# A three-helix minibinder against a BACON domain-containing protein

A cysteine, set between a glycine and a serine, marked the middle of the site on this BACON domain-containing protein from Sphingobacteriaceae. Around it lay strands rich in small and hydroxyl-bearing residues. The binder was a 63-residue minibinder of three helices. Nothing here was made or assayed, and every structure and outcome is a computed prediction.

Target sequence: MKKVTRWMALSLAVALIVSVSSCKKDKDSPNGTHKIVYKAEISGGGQISTAIFTNAQGDQTTQTDVNTTTWTSAELTIPESVQVIGFGCSGSGATASSTLKIQIYVDGNLVKENTGTGTILTASTTYSF

Starting binder: SDKEKFERKFEERYERFFRRMLDDGGDNYDDLFQAYNYYQLFKKNGNPEEIEEEFEKFMRERA

At the start, the binder's second helix lay across the target's strands, with its Asn37 against target Cys89, while its third helix touched target Ile120. Each candidate applied replacements to the best design so far and was compared with that design.

## The first helix and the edge of the strands

The first candidate carried F18I, in the binder's first helix, where Phe18 had no steady target contact. It came out ahead in the prediction and was carried forward. Ile18 made no lasting contact either, and binder Asp30 stopped packing on target Thr125, so the contacts did not explain the gain.

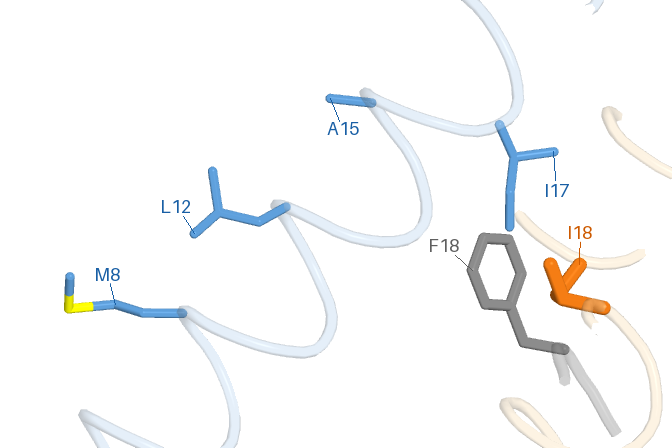
F18I near target Met8, Leu12, Ala15 and Ile17, with the old side chain gray, the new one orange and target residues blue. Throughout, dashed lines are the polar contacts of just the one model drawn; a bond that most other predictions lack is treated as absent in the text.

Q40E changed a second-helix glutamine that rested on target Thr50. The prediction put this candidate behind. Glu40 still touched Thr50, but binder Tyr36 lost a hydrogen bond to target Thr62. A carboxylate may have been harder to accommodate than an amide on this uncharged patch.

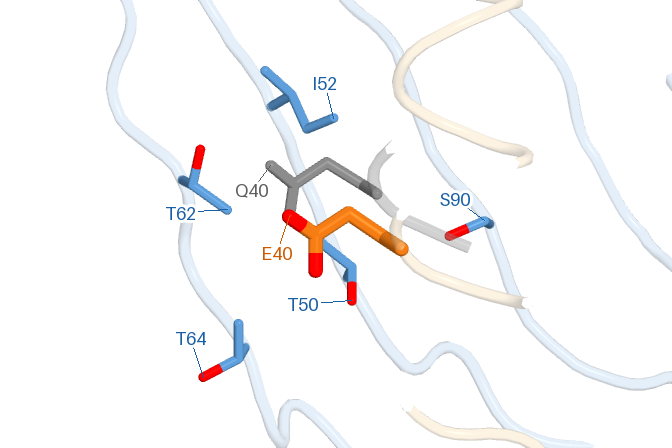
Q40E with target Thr50, Ile52, Thr62, Thr64 and Ser90.

L32Q and E50Y came together: Leu32, in the second helix, had packed on target Ile17, and Glu50, in the third, on target Ile120. The pair fell far behind in the prediction. Tyr50 kept the Ile120 contact, but Gln32 left Ile17, and hydrogen bonds to target Ser124 and Thr62 disappeared. Losing a hydrophobic contact was a plausible cause, though neither replacement was tried alone.

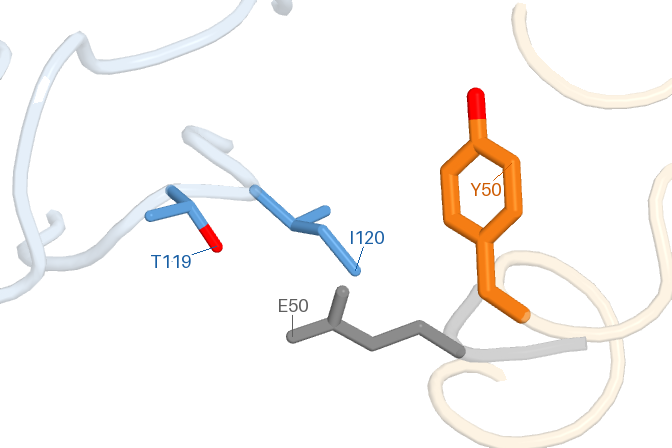
E50Y beside target Thr119 and Ile120.

## The second helix across the strands

N37A shortened an asparagine that packed on target Gly88, Cys89, Ser90 and Thr122 and hydrogen-bonded to the backbone of Cys89 and Ala123. It came out far behind, and the model could no longer place the binder reliably. An amide can both donate to and accept from a backbone, which alanine's methyl cannot, so those bonds probably anchored the helix.

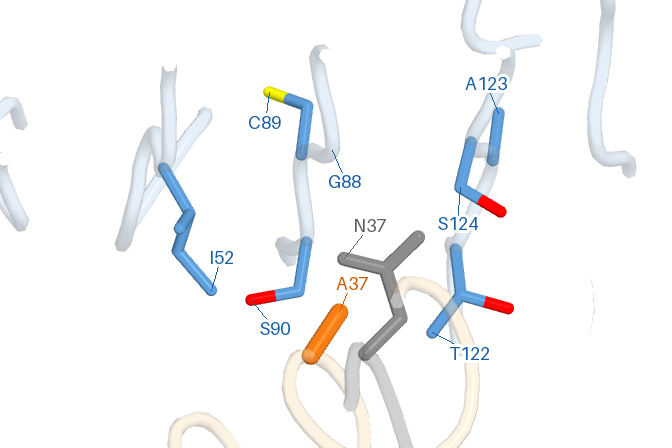
N37A among target Gly88, Cys89, Ser90, Thr122 and Ala123.

One turn away, F33M replaced a ring lying on target Ile52, Gly86, Phe87 and Thr126. This candidate landed behind in the prediction. Met33 kept Ile52, Gly86 and Phe87 and reached Gly88 and Ser124, but lost Thr126, while binder Asn37 slipped off Ser90 and Thr122. Glycines leave a shallow floor on a strand, which a flat, rigid ring probably covered better than a flexible chain.

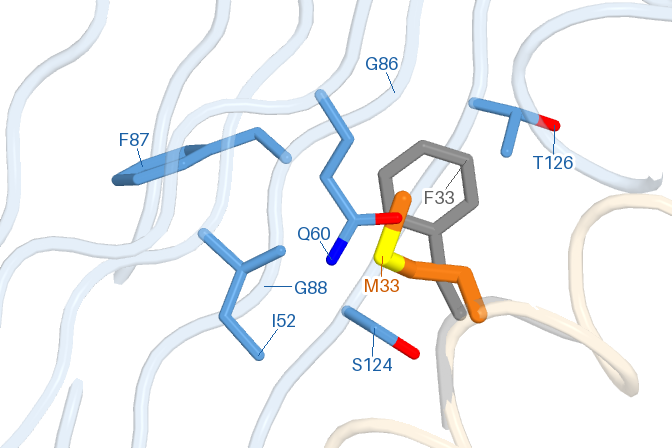
F33M with target Ile52, Gly86, Phe87, Gly88, Ser124 and Thr126.

The next candidate combined L22D, at a first-helix position without steady contact, with L41F, where the leucine sat on target Ser90 and Gly91. It too came out behind. Asp22 found no partner. Phe41 added target Ser49 and Thr122, but binder Asn37 lost Ser90 and Asp30 lost its backbone hydrogen bond to Ser124. The ring may have nudged the helix, although the new charge could also have contributed.

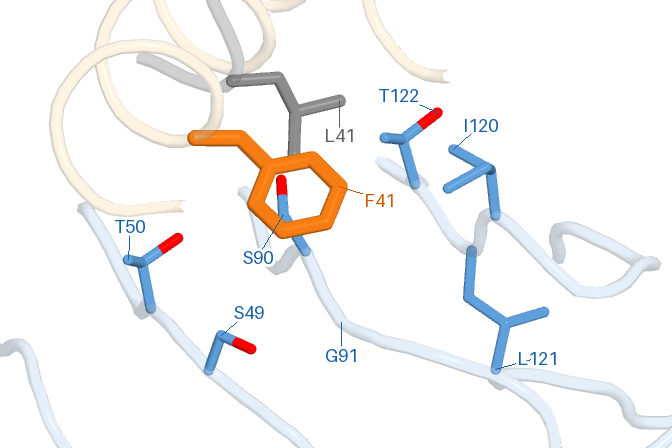
L41F with target Ser49, Ser90, Gly91 and Thr122.

F33N put a small amide in place of the ring covering target Ile52, Gly86, Phe87 and Thr126. The prediction left it far behind, with no dependable binding arrangement. Asparagine was presumably too short and polar to cover that surface.

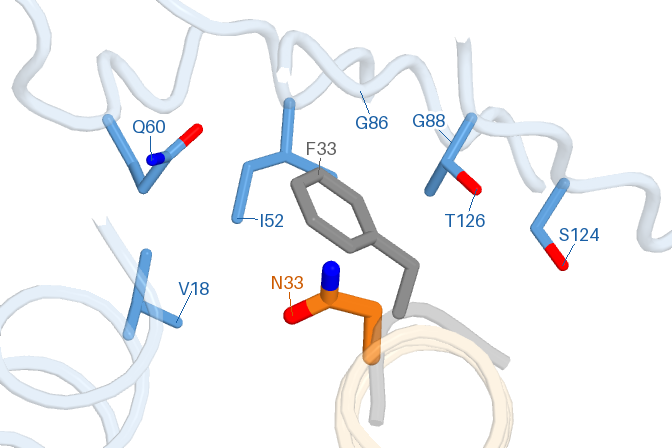
F33N laid onto the earlier design's pose, near target Ile52, Gly86, Gly88 and Thr126.

L41Y, on its own, replaced the leucine over target Ser90 and Gly91. It came out far behind, and the binder's placement became uncertain. A long, rigid side chain tipped with a hydroxyl may not have fitted so close to the target's backbone.

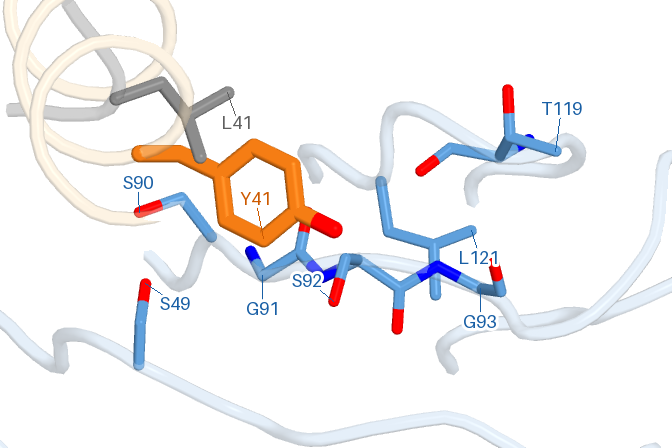
L41Y laid onto the earlier design's pose, near target Ser49, Ser90 and Gly91.

D30A and F33Y altered neighbouring turns. Binder Asp30 had hydrogen-bonded to both the side chain and backbone of target Thr126, and through its own backbone to Ser124, while Phe33 covered the Ile52 and Gly86 patch. Together they dropped far behind in the prediction, leaving no trustworthy complex. Either removing the carboxylate or burying a new hydroxyl could have been responsible.

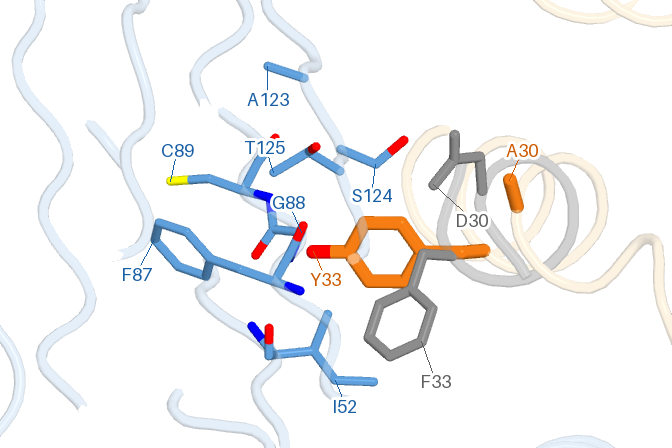
F33Y and D30A laid onto the earlier design's pose, with target Ile52, Phe87, Gly88, Ser124 and Thr125.

## The flanking helices and the glycine patch

E12D shortened a first-helix glutamate that had no regular partner on the target. The candidate came out behind. Asp12 formed a salt bridge with target Arg6, while binder Tyr36 lost its bond to Thr62. An exposed salt bridge often contributes little, and aspartate's lower helix propensity may have outweighed it.

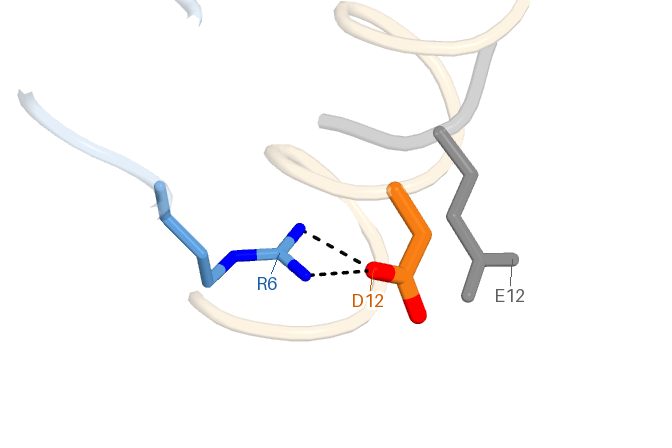
E12D and target Arg6.

In the third helix, E54I replaced a glutamate that only grazed target Ile120. The prediction placed it far behind and gave no convincing docked structure. So faint a contact did not account for the loss; perhaps the branched, hydrophobic side chain disturbed the binder's own fold.

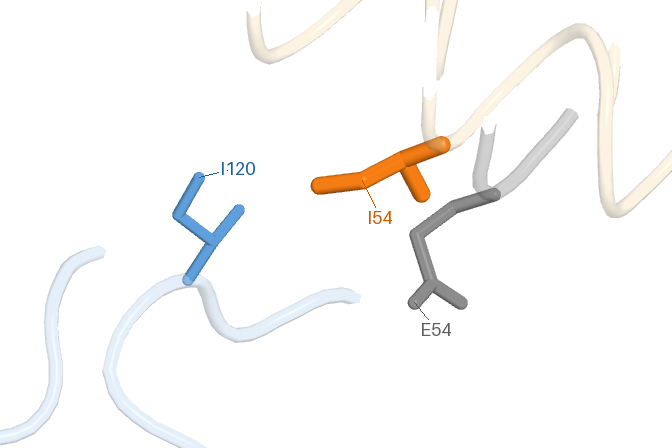
E54I near target Ile120.

R8Q, at a first-helix arginine without steady contact, was paired with F33N, again removing the ring from target Ile52, Gly86, Phe87 and Thr126. This came out far behind. The binder docked differently, with Asn33 just brushing target Asp59 and Gln8 making no stable contact. Given its earlier result alone, F33N was the likely cause.

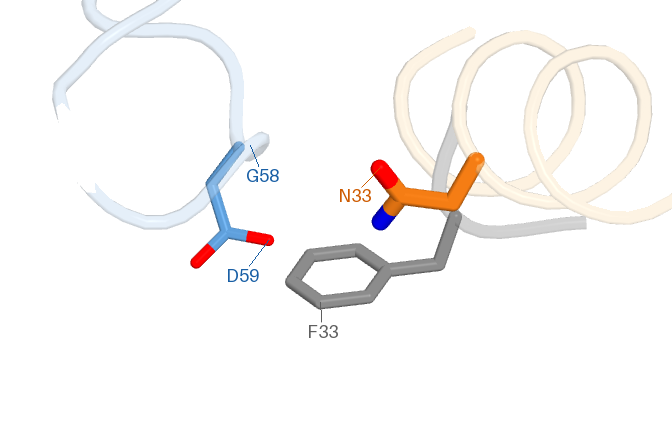
F33N near target Gly58 and Asp59, with the old binder laid onto the new pose.

## The sides of the second helix

Y36M and Y38F changed two binder tyrosines. Tyr36 had packed on target Ile52 and hydrogen-bonded to Thr62, and Tyr38 had packed on Thr122. The pair came out ahead in the prediction, and both were kept. The binder shifted: Met36 stayed on Ile52, Phe38 barely reached Thr122, and Asp30 regained Thr125. Binder Glu11 lost a salt bridge to target Arg6, and Gln34 a hydrogen bond to Ser124.

Shedding the hydroxyls may have let the helix settle more comfortably, though credit could not be divided between the replacements. The Thr62 bond was evidently dispensable here, so its loss was a doubtful explanation for earlier setbacks.

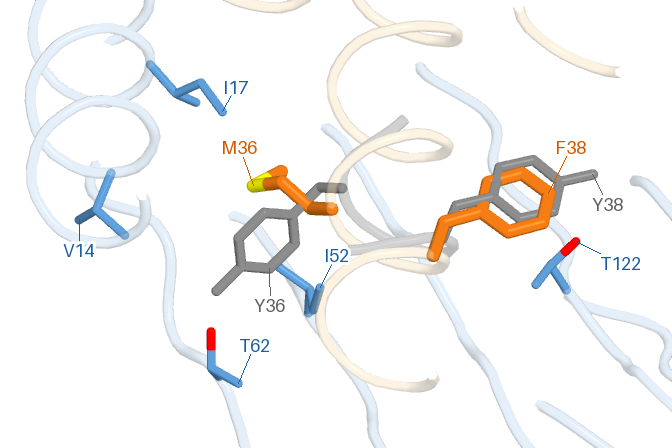
Y36M and Y38F with target Val14, Ile17, Ile52, Thr62 and Thr122.

L32N and L41V followed. Binder Leu32 by now had no steady contact, while Leu41 still lay on target Ser90 and Gly91. The prediction put the candidate far behind and could not settle on a pose. Valine may have been too short to reach the strand, and both new residues suit a helix less well than leucine.

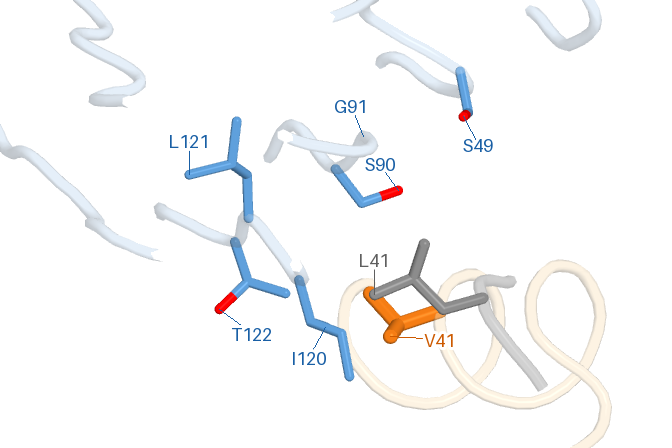
L41V with target Ser49, Ser90, Gly91 and Thr122.

F33M was then combined with I51V. Binder Phe33 now touched target Gln60 as well as Ile52, Gly86, Phe87 and Thr126, and Ile51, in the third helix, packed on Ile120. Far behind in the prediction, this candidate had no reliable placement. Both replacements trimmed hydrophobic side chains at the interface, and either could have mattered.

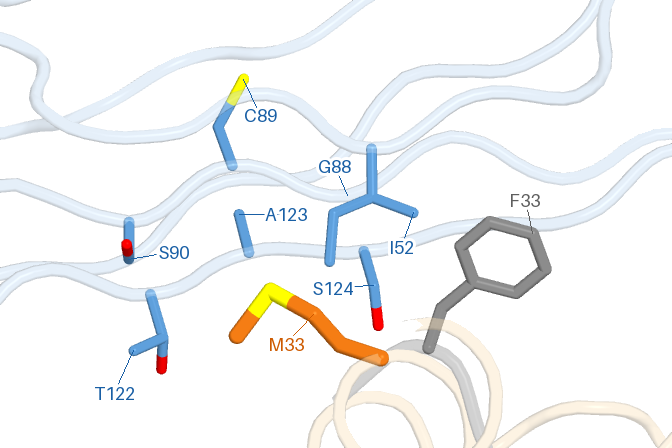
F33M with target Ile52, Gly88, Cys89 and Ser124.

## The target's helix and the neighbouring strands

K3E and L22M both lay in the binder's first helix, where Lys3 had no lasting contact and Leu22 packed on Leu16 of the target's helix. The candidate came out about level and was not kept. Glu3 stayed clear of the target and Met22 took over the Leu16 contact, which suggested an even exchange of hydrophobic side chains.

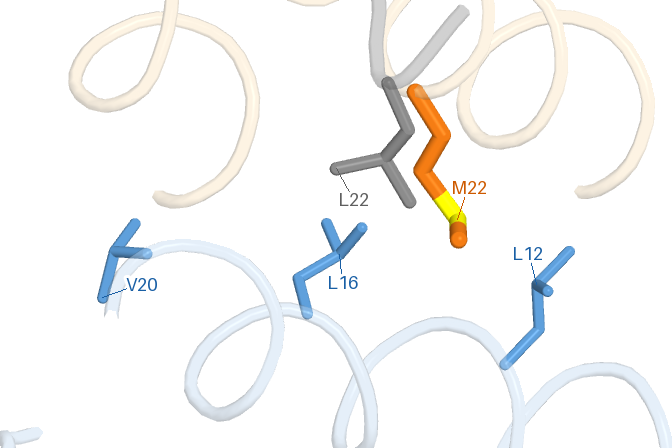
L22M with target Leu12, Leu16 and Val20.

F33M was next tried alone on the current design, replacing the ring on target Ile52, Gln60, Gly86, Phe87 and Thr126. It came out far behind, without a credible pose. Methionine cost more than it had earlier, perhaps because the helix leaned more on this ring once its Tyr36 was gone. This result also showed that I51V was not needed to explain that pair's loss.

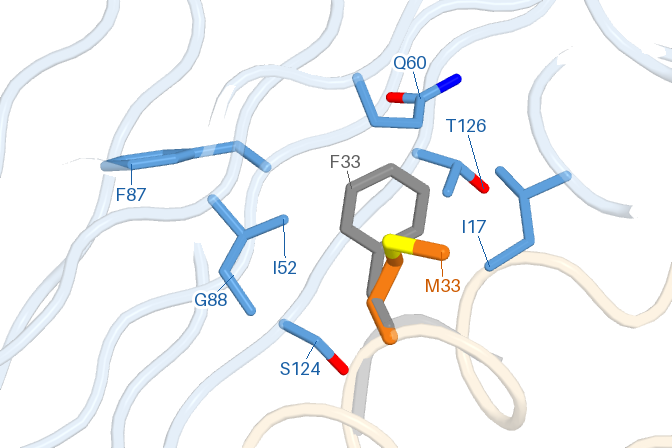
F33M laid onto the earlier design's pose, with target Ile52, Gln60, Phe87, Gly88 and Thr126.

L22M returned alongside L32I, with binder Leu22 still on target Leu16 and Leu32 without a steady partner. The prediction put this pair ahead, and both were carried forward. Met22 now packed on target Ala13 and Ile17, and Ile32 on Val14, suggesting a snugger hydrophobic fit against the target's helix. The level result with K3E and L22M hinted that Ile32 mattered, but L32I was never tried alone.

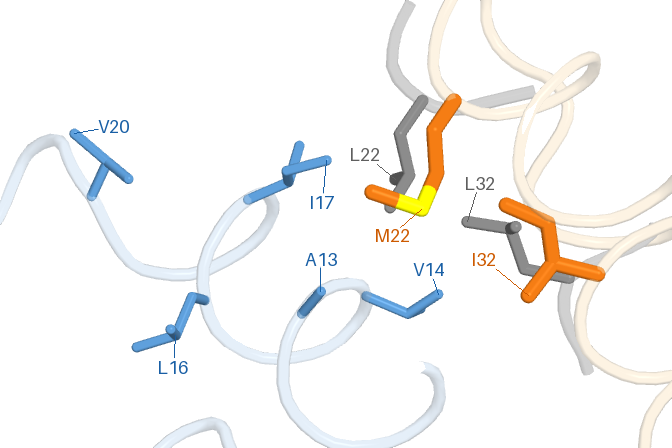
L22M and L32I with target Ala13, Val14, Leu16, Ile17 and Val20.

F33M and N37A together removed the binder's ring from the target's Ile52 and Gly86 patch and its amide from the backbone of Cys89 and Ala123. The candidate came out far behind, with no well-defined complex. Each replacement had been unfavourable alone, and the improved helix contacts apparently could not compensate.

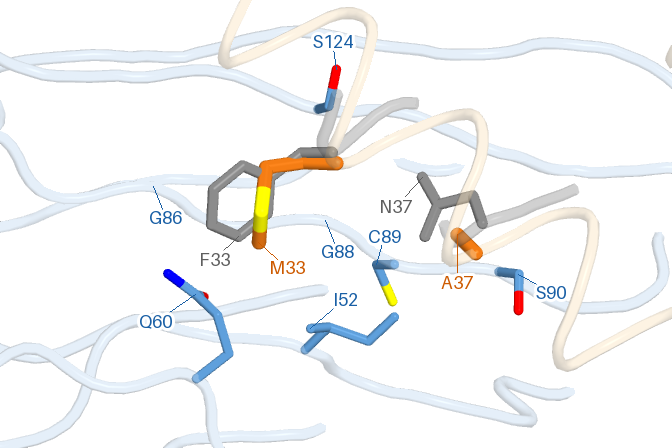
F33M and N37A with target Ile52, Gln60, Gly86, Gly88, Cys89 and Ser90.

## The whole interface

The best design overall carried F18I, L22M, L32I, Y36M and Y38F. It came out far ahead of the starting binder in the prediction, with a confidently modelled interface. Its Glu11, Glu15 and Tyr39 also gathered around target Trp7, with Glu15 forming a hydrogen bond to it.

Final binder: SDKEKFERKFEERYERFIRRMMDDGGDNYDDIFQAMNFYQLFKKNGNPEEIEEEFEKFMRERA

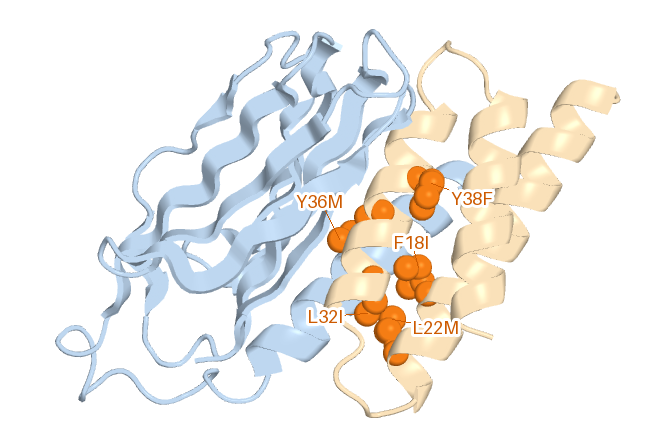
The final complex, with the target pale blue, the binder pale orange and side chains that differ from the start as orange spheres.

The predictions favored a binder whose second helix kept its central contacts on the strands. The clearest needs were phenylalanine at binder position 33, over target Ile52, Gly86 and Phe87, and asparagine at 37, bonded to the backbone of Cys89 and Ala123. Leucine at 41 suited target Ser90 and Gly91, and neutral glutamine at 40 suited Thr50. Binder Asp30 on target Thr126 and Ile51 on Ile120 persisted, though neither was tested in isolation.

The predicted gains came around that core, with isoleucine at binder position 18, methionine and phenylalanine together at 36 and 38, and methionine and isoleucine together at 22 and 32, facing the target's hydrophobic helix. The predictions argued against methionine or asparagine at 33, alanine at 37, tyrosine at 41, glutamate at 40, aspartate at 12 and isoleucine at 54. Polar residues at 32, and phenylalanine or valine at 41, also fared poorly, though only in pairs. New peripheral contacts were not enough to improve predicted binding when the central ones loosened.